How can a helix grip a surface where exposed backbone and small polar side chains lie among tyrosines and scattered aliphatic groups? Polar atoms that give up water need new partners, while nonpolar patches need a close fit. This site, on a DUF1540 domain-containing protein from Negativicutes, poses that problem to a helical minibinder of 78 residues.

Target sequence: MDKIRCDVVSCAHNKDRACYANCVDIVGSSARDAQATNCGSFLNKAHYSQLTDNTLSSGSCDCLQCAVETCKYHDNHLCALGSIQVSGGAVDYYTYTQCSSFVCQD

Starting binder: QDEDEKDFERFLRINVFNIRHDFEQNNPKNATEELEEALEKEIKKIIKILKEQFEEFRRRKRRARGRSRRRRRRRRRQ

All structures and binding outcomes here are computed, not measured. Each mutant is made from and compared with the reference, the best design so far, which is initially the starting binder.

## Mutant 1: R10V

Problem: What happens when R10V puts a short, branched side chain in place of a long, charged one in the binder's first helix?

Solution: Predicted binding is essentially unchanged, and the reference stays. Binder Arg10 forms a salt bridge with target Asp25 and lies against target Val27 and Ala67, whereas valine only grazes Val27. The contacts do not explain why these losses are tolerated.

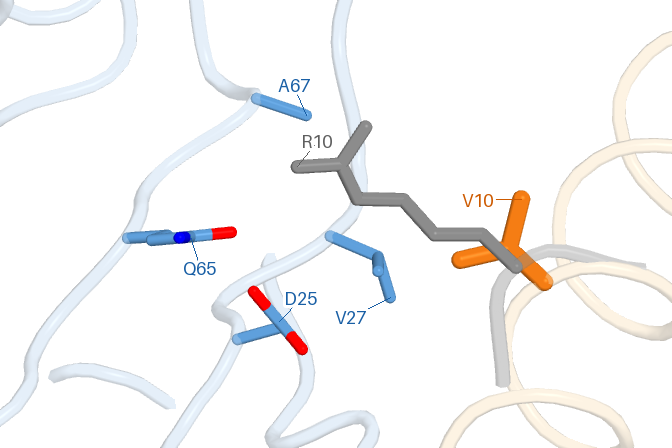
R10V, with the old side chain gray, the new one orange, and target Asp25, Val27, Gln65 and Ala67 blue. These views use one predicted model apiece and draw its polar contacts as dashes; the description keeps to bonds found in a majority of the models.

## Mutant 2: Q53F

Problem: How does Q53F, an amide-to-aromatic swap in the second helix, fare?

Solution: It comes out level in the prediction and is not kept. Both side chains rest against target Tyr93, so the ring apparently adds little to what glutamine supplies.

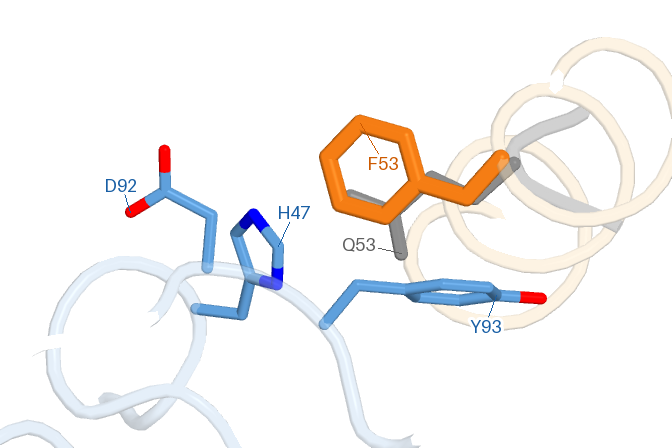
Q53F beside target His47, Asp92 and Tyr93.

## Mutant 3: F8M

Problem: What follows when F8M replaces a rigid ring in the first helix with a flexible thioether?

Solution: Predicted binding stays about the same, and binder Phe8 is retained. Its contact with target Tyr94 disappears, and methionine finds no steady partner. Binder Gln53 now meets that tyrosine, which may compensate.

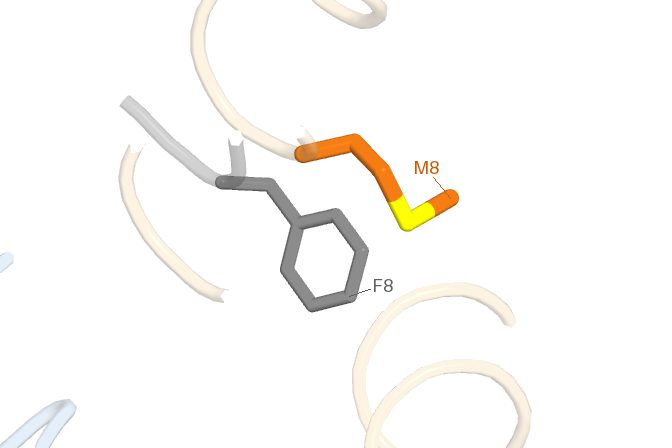
F8M with the old binder laid onto the new pose and no target residue close enough to draw.

## Mutant 4: D7N

Problem: D7N turns a carboxylate in the first helix into an amide of similar size. What is the effect?

Solution: Predicted binding is greatly improved, and this mutant becomes the reference. Binder Asn7 keeps aspartate's contact with target Val27 and adds a hydrogen bond to the backbone of target Gly28. An amide can donate a hydrogen bond where a carboxylate cannot, a plausible source of the gain. Binder Glu3 also gains a bond to the backbone of target Ser30, and binder Ile14 reaches target Cys23 and Gly40, although binder Phe8 and Arg10 lose some packing.

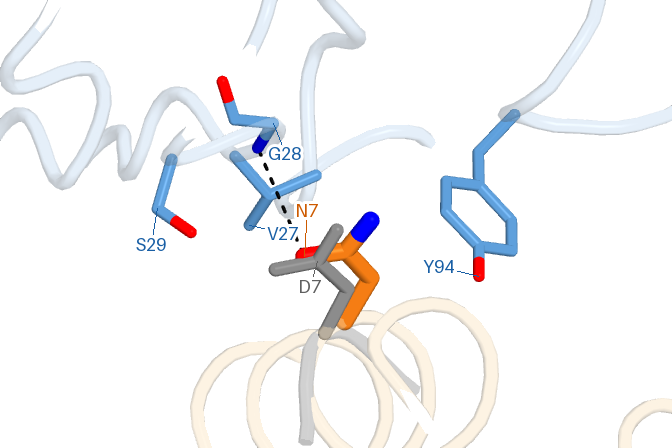
D7N among target Val27, Gly28, Ser29 and Tyr94.

## Mutant 5: K45R

Problem: What does K45R do by exchanging one positive side chain for another in the second helix?

Solution: The prediction hardly moves, and the swap is dropped. Binder Lys45 has no lasting target contact, while arginine hydrogen-bonds to the backbone of target His47. The cost of ordering a long side chain may offset that bond.

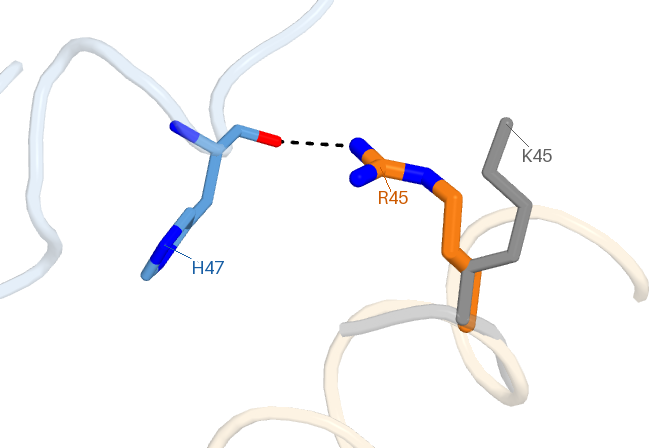
K45R near target His47.

## Mutant 6: D22V

Problem: How does the binder respond when D22V replaces an acid in the first helix with a nonpolar residue?

Solution: It is expected to be a much weaker binder, so the reference stands. Binder Asp22 hydrogen-bonds to target Tyr48 and nestles against it and target Asn54. Valine's side chain cannot hydrogen-bond, which may matter, but the mutant cannot be placed reliably on the target, leaving the cause uncertain.

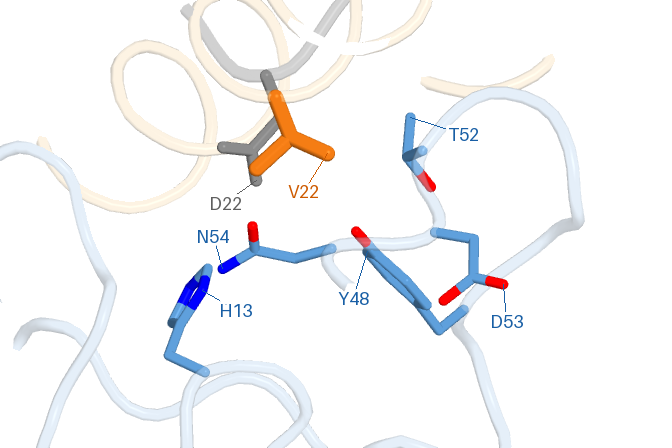
D22V with target His13, Tyr48, Thr52, Asp53 and Asn54.

## Mutant 7: F8M

Problem: What does F8M do in a first helix that now carries Asn7?

Solution: The mutant falls far behind in the prediction and is discarded. Phenylalanine and methionine both merely brush target Tyr93 and Tyr94, so the contacts do not account for the drop. A swap tolerated in the starting binder need not be tolerated once its neighbor changes.

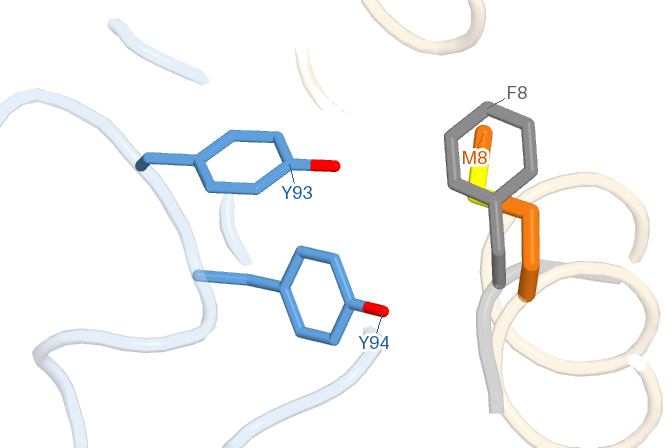
F8M next to target Tyr93 and Tyr94.

## Mutant 8: F57L

Problem: F57L trades an aromatic side chain for an aliphatic one in the second helix. What results?

Solution: Predicted binding is about the same, and binder Phe57 stays. Leucine preserves the contact with target Thr95 and adds target Tyr93, suggesting that either hydrophobic shape fits. Elsewhere, binder Ile19 loses touch with target Leu43.

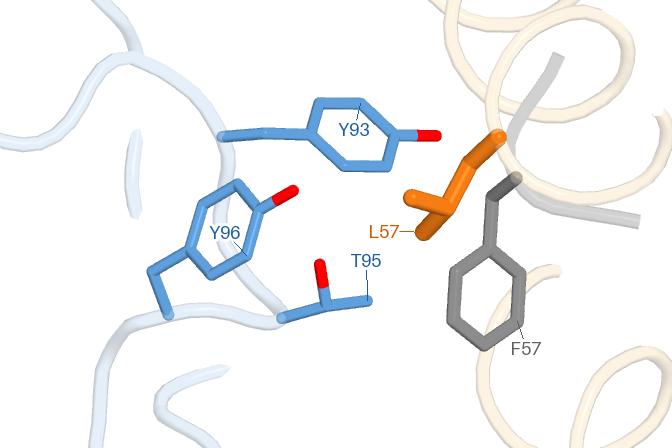
F57L alongside target Tyr93, Thr95 and Tyr96.

## Mutant 9: I19V

Problem: What comes of I19V, which shortens a side chain in the first helix by one carbon?

Solution: Predicted binding is sharply reduced, and the swap is rejected. Binder Ile19 spans target Leu43 and Thr52, but valine reaches only Thr52. Binder Asn18 also loses its hydrogen bond to the backbone of target Asn22. Looser packing may contribute, though F57L sheds the same Leu43 contact without penalty, so that loss alone is an incomplete explanation.

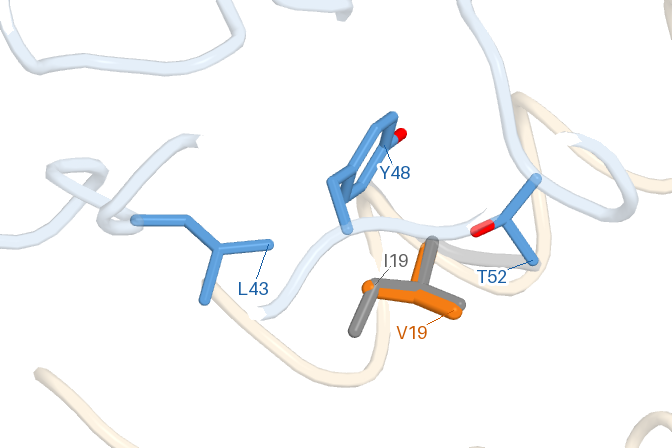
I19V with target Leu43, Tyr48 and Thr52.

## Mutant 10: E3Q

Problem: E3Q converts a carboxylate to an amide near the start of the first helix. How does it compare?

Solution: A far weaker binder is expected, and the reference holds. Binder Glu3 hydrogen-bonds to the backbone and side chains of target Ser29 and Ser30, while glutamine keeps only the Ser29 side chain. This serine stretch probably suits a carboxylate, whose oxygens can both accept hydrogen bonds. Packing also lapses between binder Asn7 and target Val27, and between binder Ile14 and target Cys23 and Gly40.

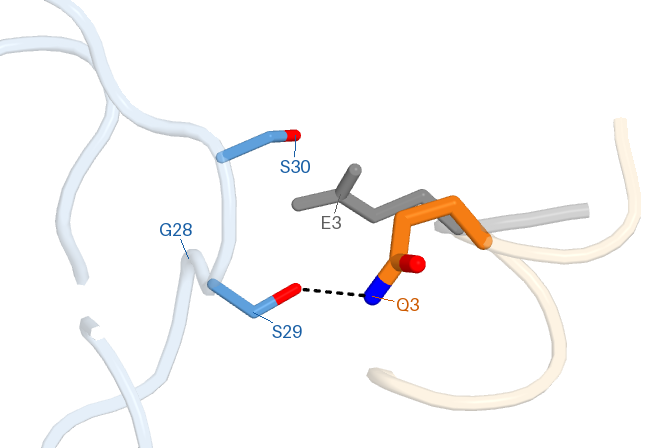
E3Q beside target Gly28, Ser29 and Ser30.

## Mutant 11: R10N

Problem: What happens when R10N gives the first helix a short amide in place of arginine?

Solution: It comes out far behind in the prediction and is set aside. Binder Arg10 pairs with target Asp25 and contacts target Val27 and Ala67; the mutant has no dependable modelled placement. Losing the salt bridge is unlikely to be the whole reason, since R10V is tolerated in the starting binder. The replacement residue, the presence of Asn7, or both may make the difference.

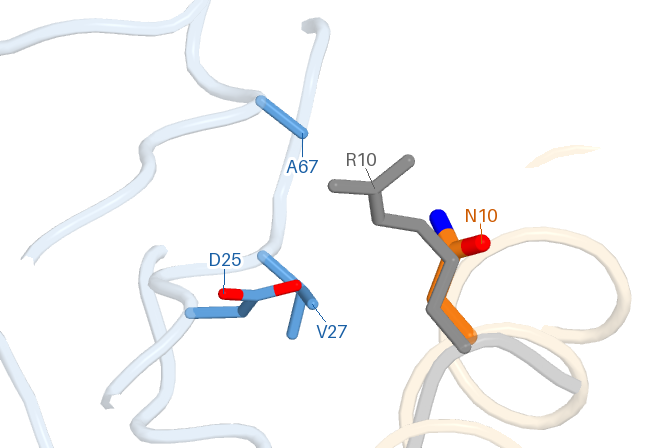
R10N near target Asp25, Val27 and Ala67.

## Mutant 12: F11H

Problem: F11H substitutes a smaller, polar ring in the first helix. What is the outcome?

Solution: This mutant is expected to be a much stronger binder, making D7N+F11H the reference. Binder Phe11 lies against target Gly40, Tyr93 and Tyr94. Histidine retains the Tyr94 contact and hydrogen-bonds to the Gly40 backbone, while binder Phe57 picks up target Tyr93. Imidazole likely suits this spot because it can pack like a ring while satisfying a polar backbone group.

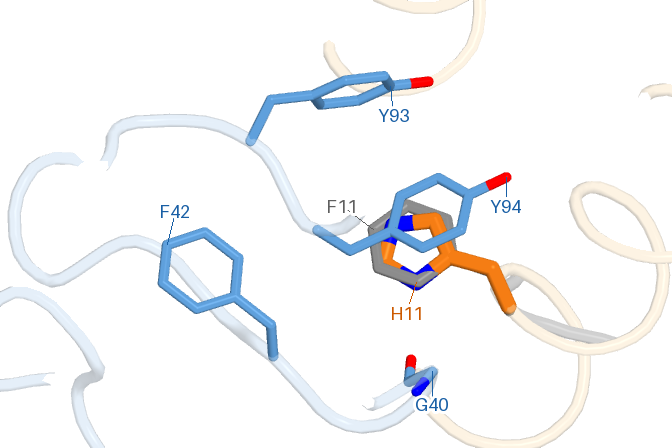
F11H among target Gly40, Phe42, Tyr93 and Tyr94.

## Mutant 13: K45R

Problem: How does K45R in the second helix fare with binder His11 present?

Solution: Predicted binding is again effectively unchanged, and lysine stays. Arginine once more bonds to the backbone of target His47 where lysine has no steady partner, so an added hydrogen bond does not guarantee a gain.

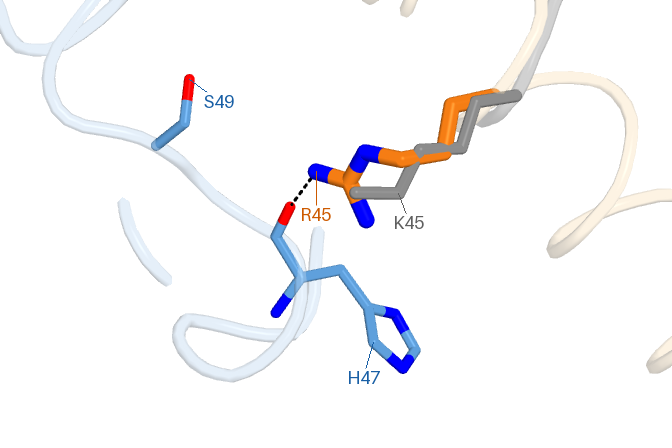
K45R with target His47 and Ser49.

## Mutant 14: Q25R

Problem: What does Q25R do by adding length and positive charge late in the first helix?

Solution: It roughly ties the reference in the prediction and is not adopted. Binder Gln25 only skims target Ser57, whereas arginine settles against it and hydrogen-bonds to target Asn22. These contacts may simply replace comparable ones with water.

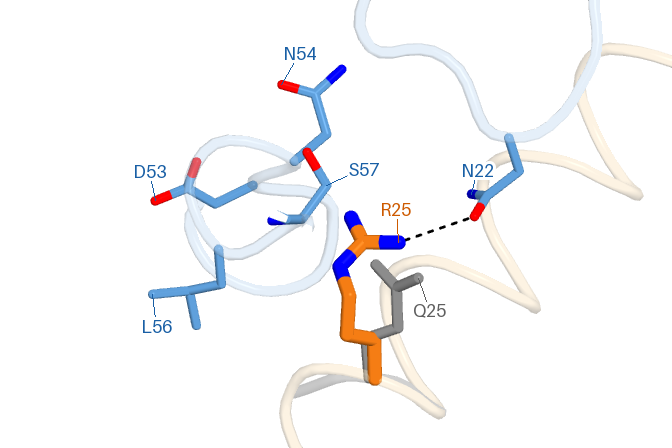
Q25R near target Asn22, Asp53, Asn54, Leu56 and Ser57.

## Mutant 15: H21L

Problem: H21L replaces a polar ring in the first helix with a branched hydrocarbon. What follows?

Solution: Predicted binding holds steady, and the reference remains. Either side chain leans on target Asn22, suggesting that a ring is optional here. Binder Asn18 loses its bond to that residue's backbone at no evident cost.

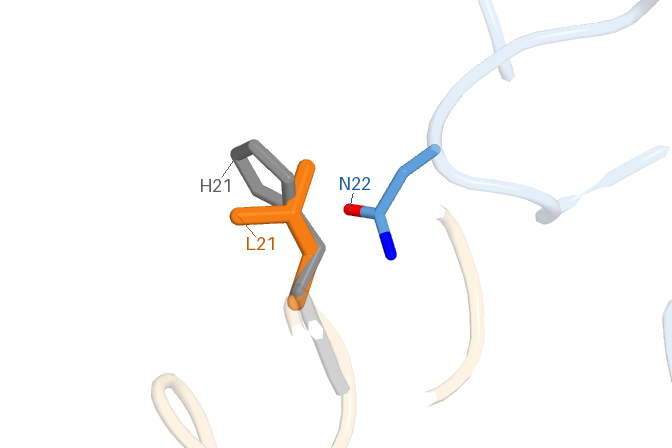
H21L beside target Asn22.

## Mutant 16: F17Y

Problem: What is the effect of F17Y, which adds a hydroxyl to a ring in the first helix?

Solution: The mutant is expected to bind about as well and is not carried forward. Binder Phe17 contacts target Asn22 and Cys23, while tyrosine keeps only Cys23. The hydroxyl finds no hydrogen-bond partner on the target, perhaps explaining the lack of gain.

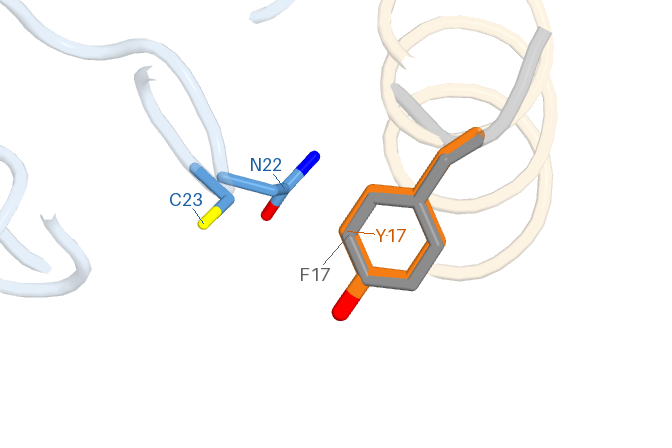
F17Y with target Asn22 and Cys23.

## Mutant 17: A38V

Problem: How does A38V, which enlarges a small side chain in the second helix, compare?

Solution: Predicted binding is practically unchanged, and alanine stays. Valine turns a glancing contact with target Leu51 into a fuller one, but its lower helix propensity may cancel any benefit.

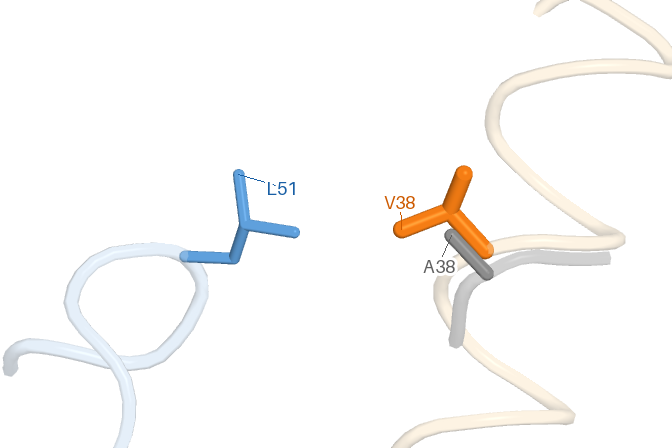
A38V next to target Leu51.

## What the target wants

The best design overall is D7N+F11H, which comes out far ahead of the start in the prediction and has a confidently modelled interface.

Final binder: QDEDEKNFERHLRINVFNIRHDFEQNNPKNATEELEEALEKEIKKIIKILKEQFEEFRRRKRRARGRSRRRRRRRRRQ

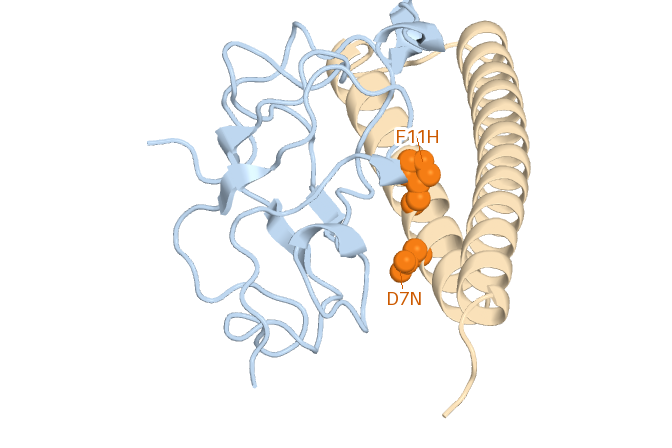
The whole final complex, with the target pale blue, the binder pale orange, and the side chains changed by D7N+F11H as orange spheres.

The predictions favor a first helix that offers polar partners to the target's backbone. They prefer a carboxylate at binder position 3 for target Ser29 and Ser30, an amide at 7 for target Gly28, and histidine at 11 for target Gly40, with its ring against target Tyr94. Binder Ile14, Asn15, Asn18 and Asn26 extend the modelled interface, though no swap tests them.

With Asn7 present, the predictions also favor keeping the binder's aromatic Phe8, its Arg10 opposite target Asp25, its Ile19 against target Thr52, and its Asp22 near target Asn54. The swaps to avoid in that setting are E3Q, F8M, R10N, I19V and D22V. Binder positions 17, 21, 25, 38, 45, 53 and 57 accept the swaps tried, but extra contacts there bring no clear predicted gain.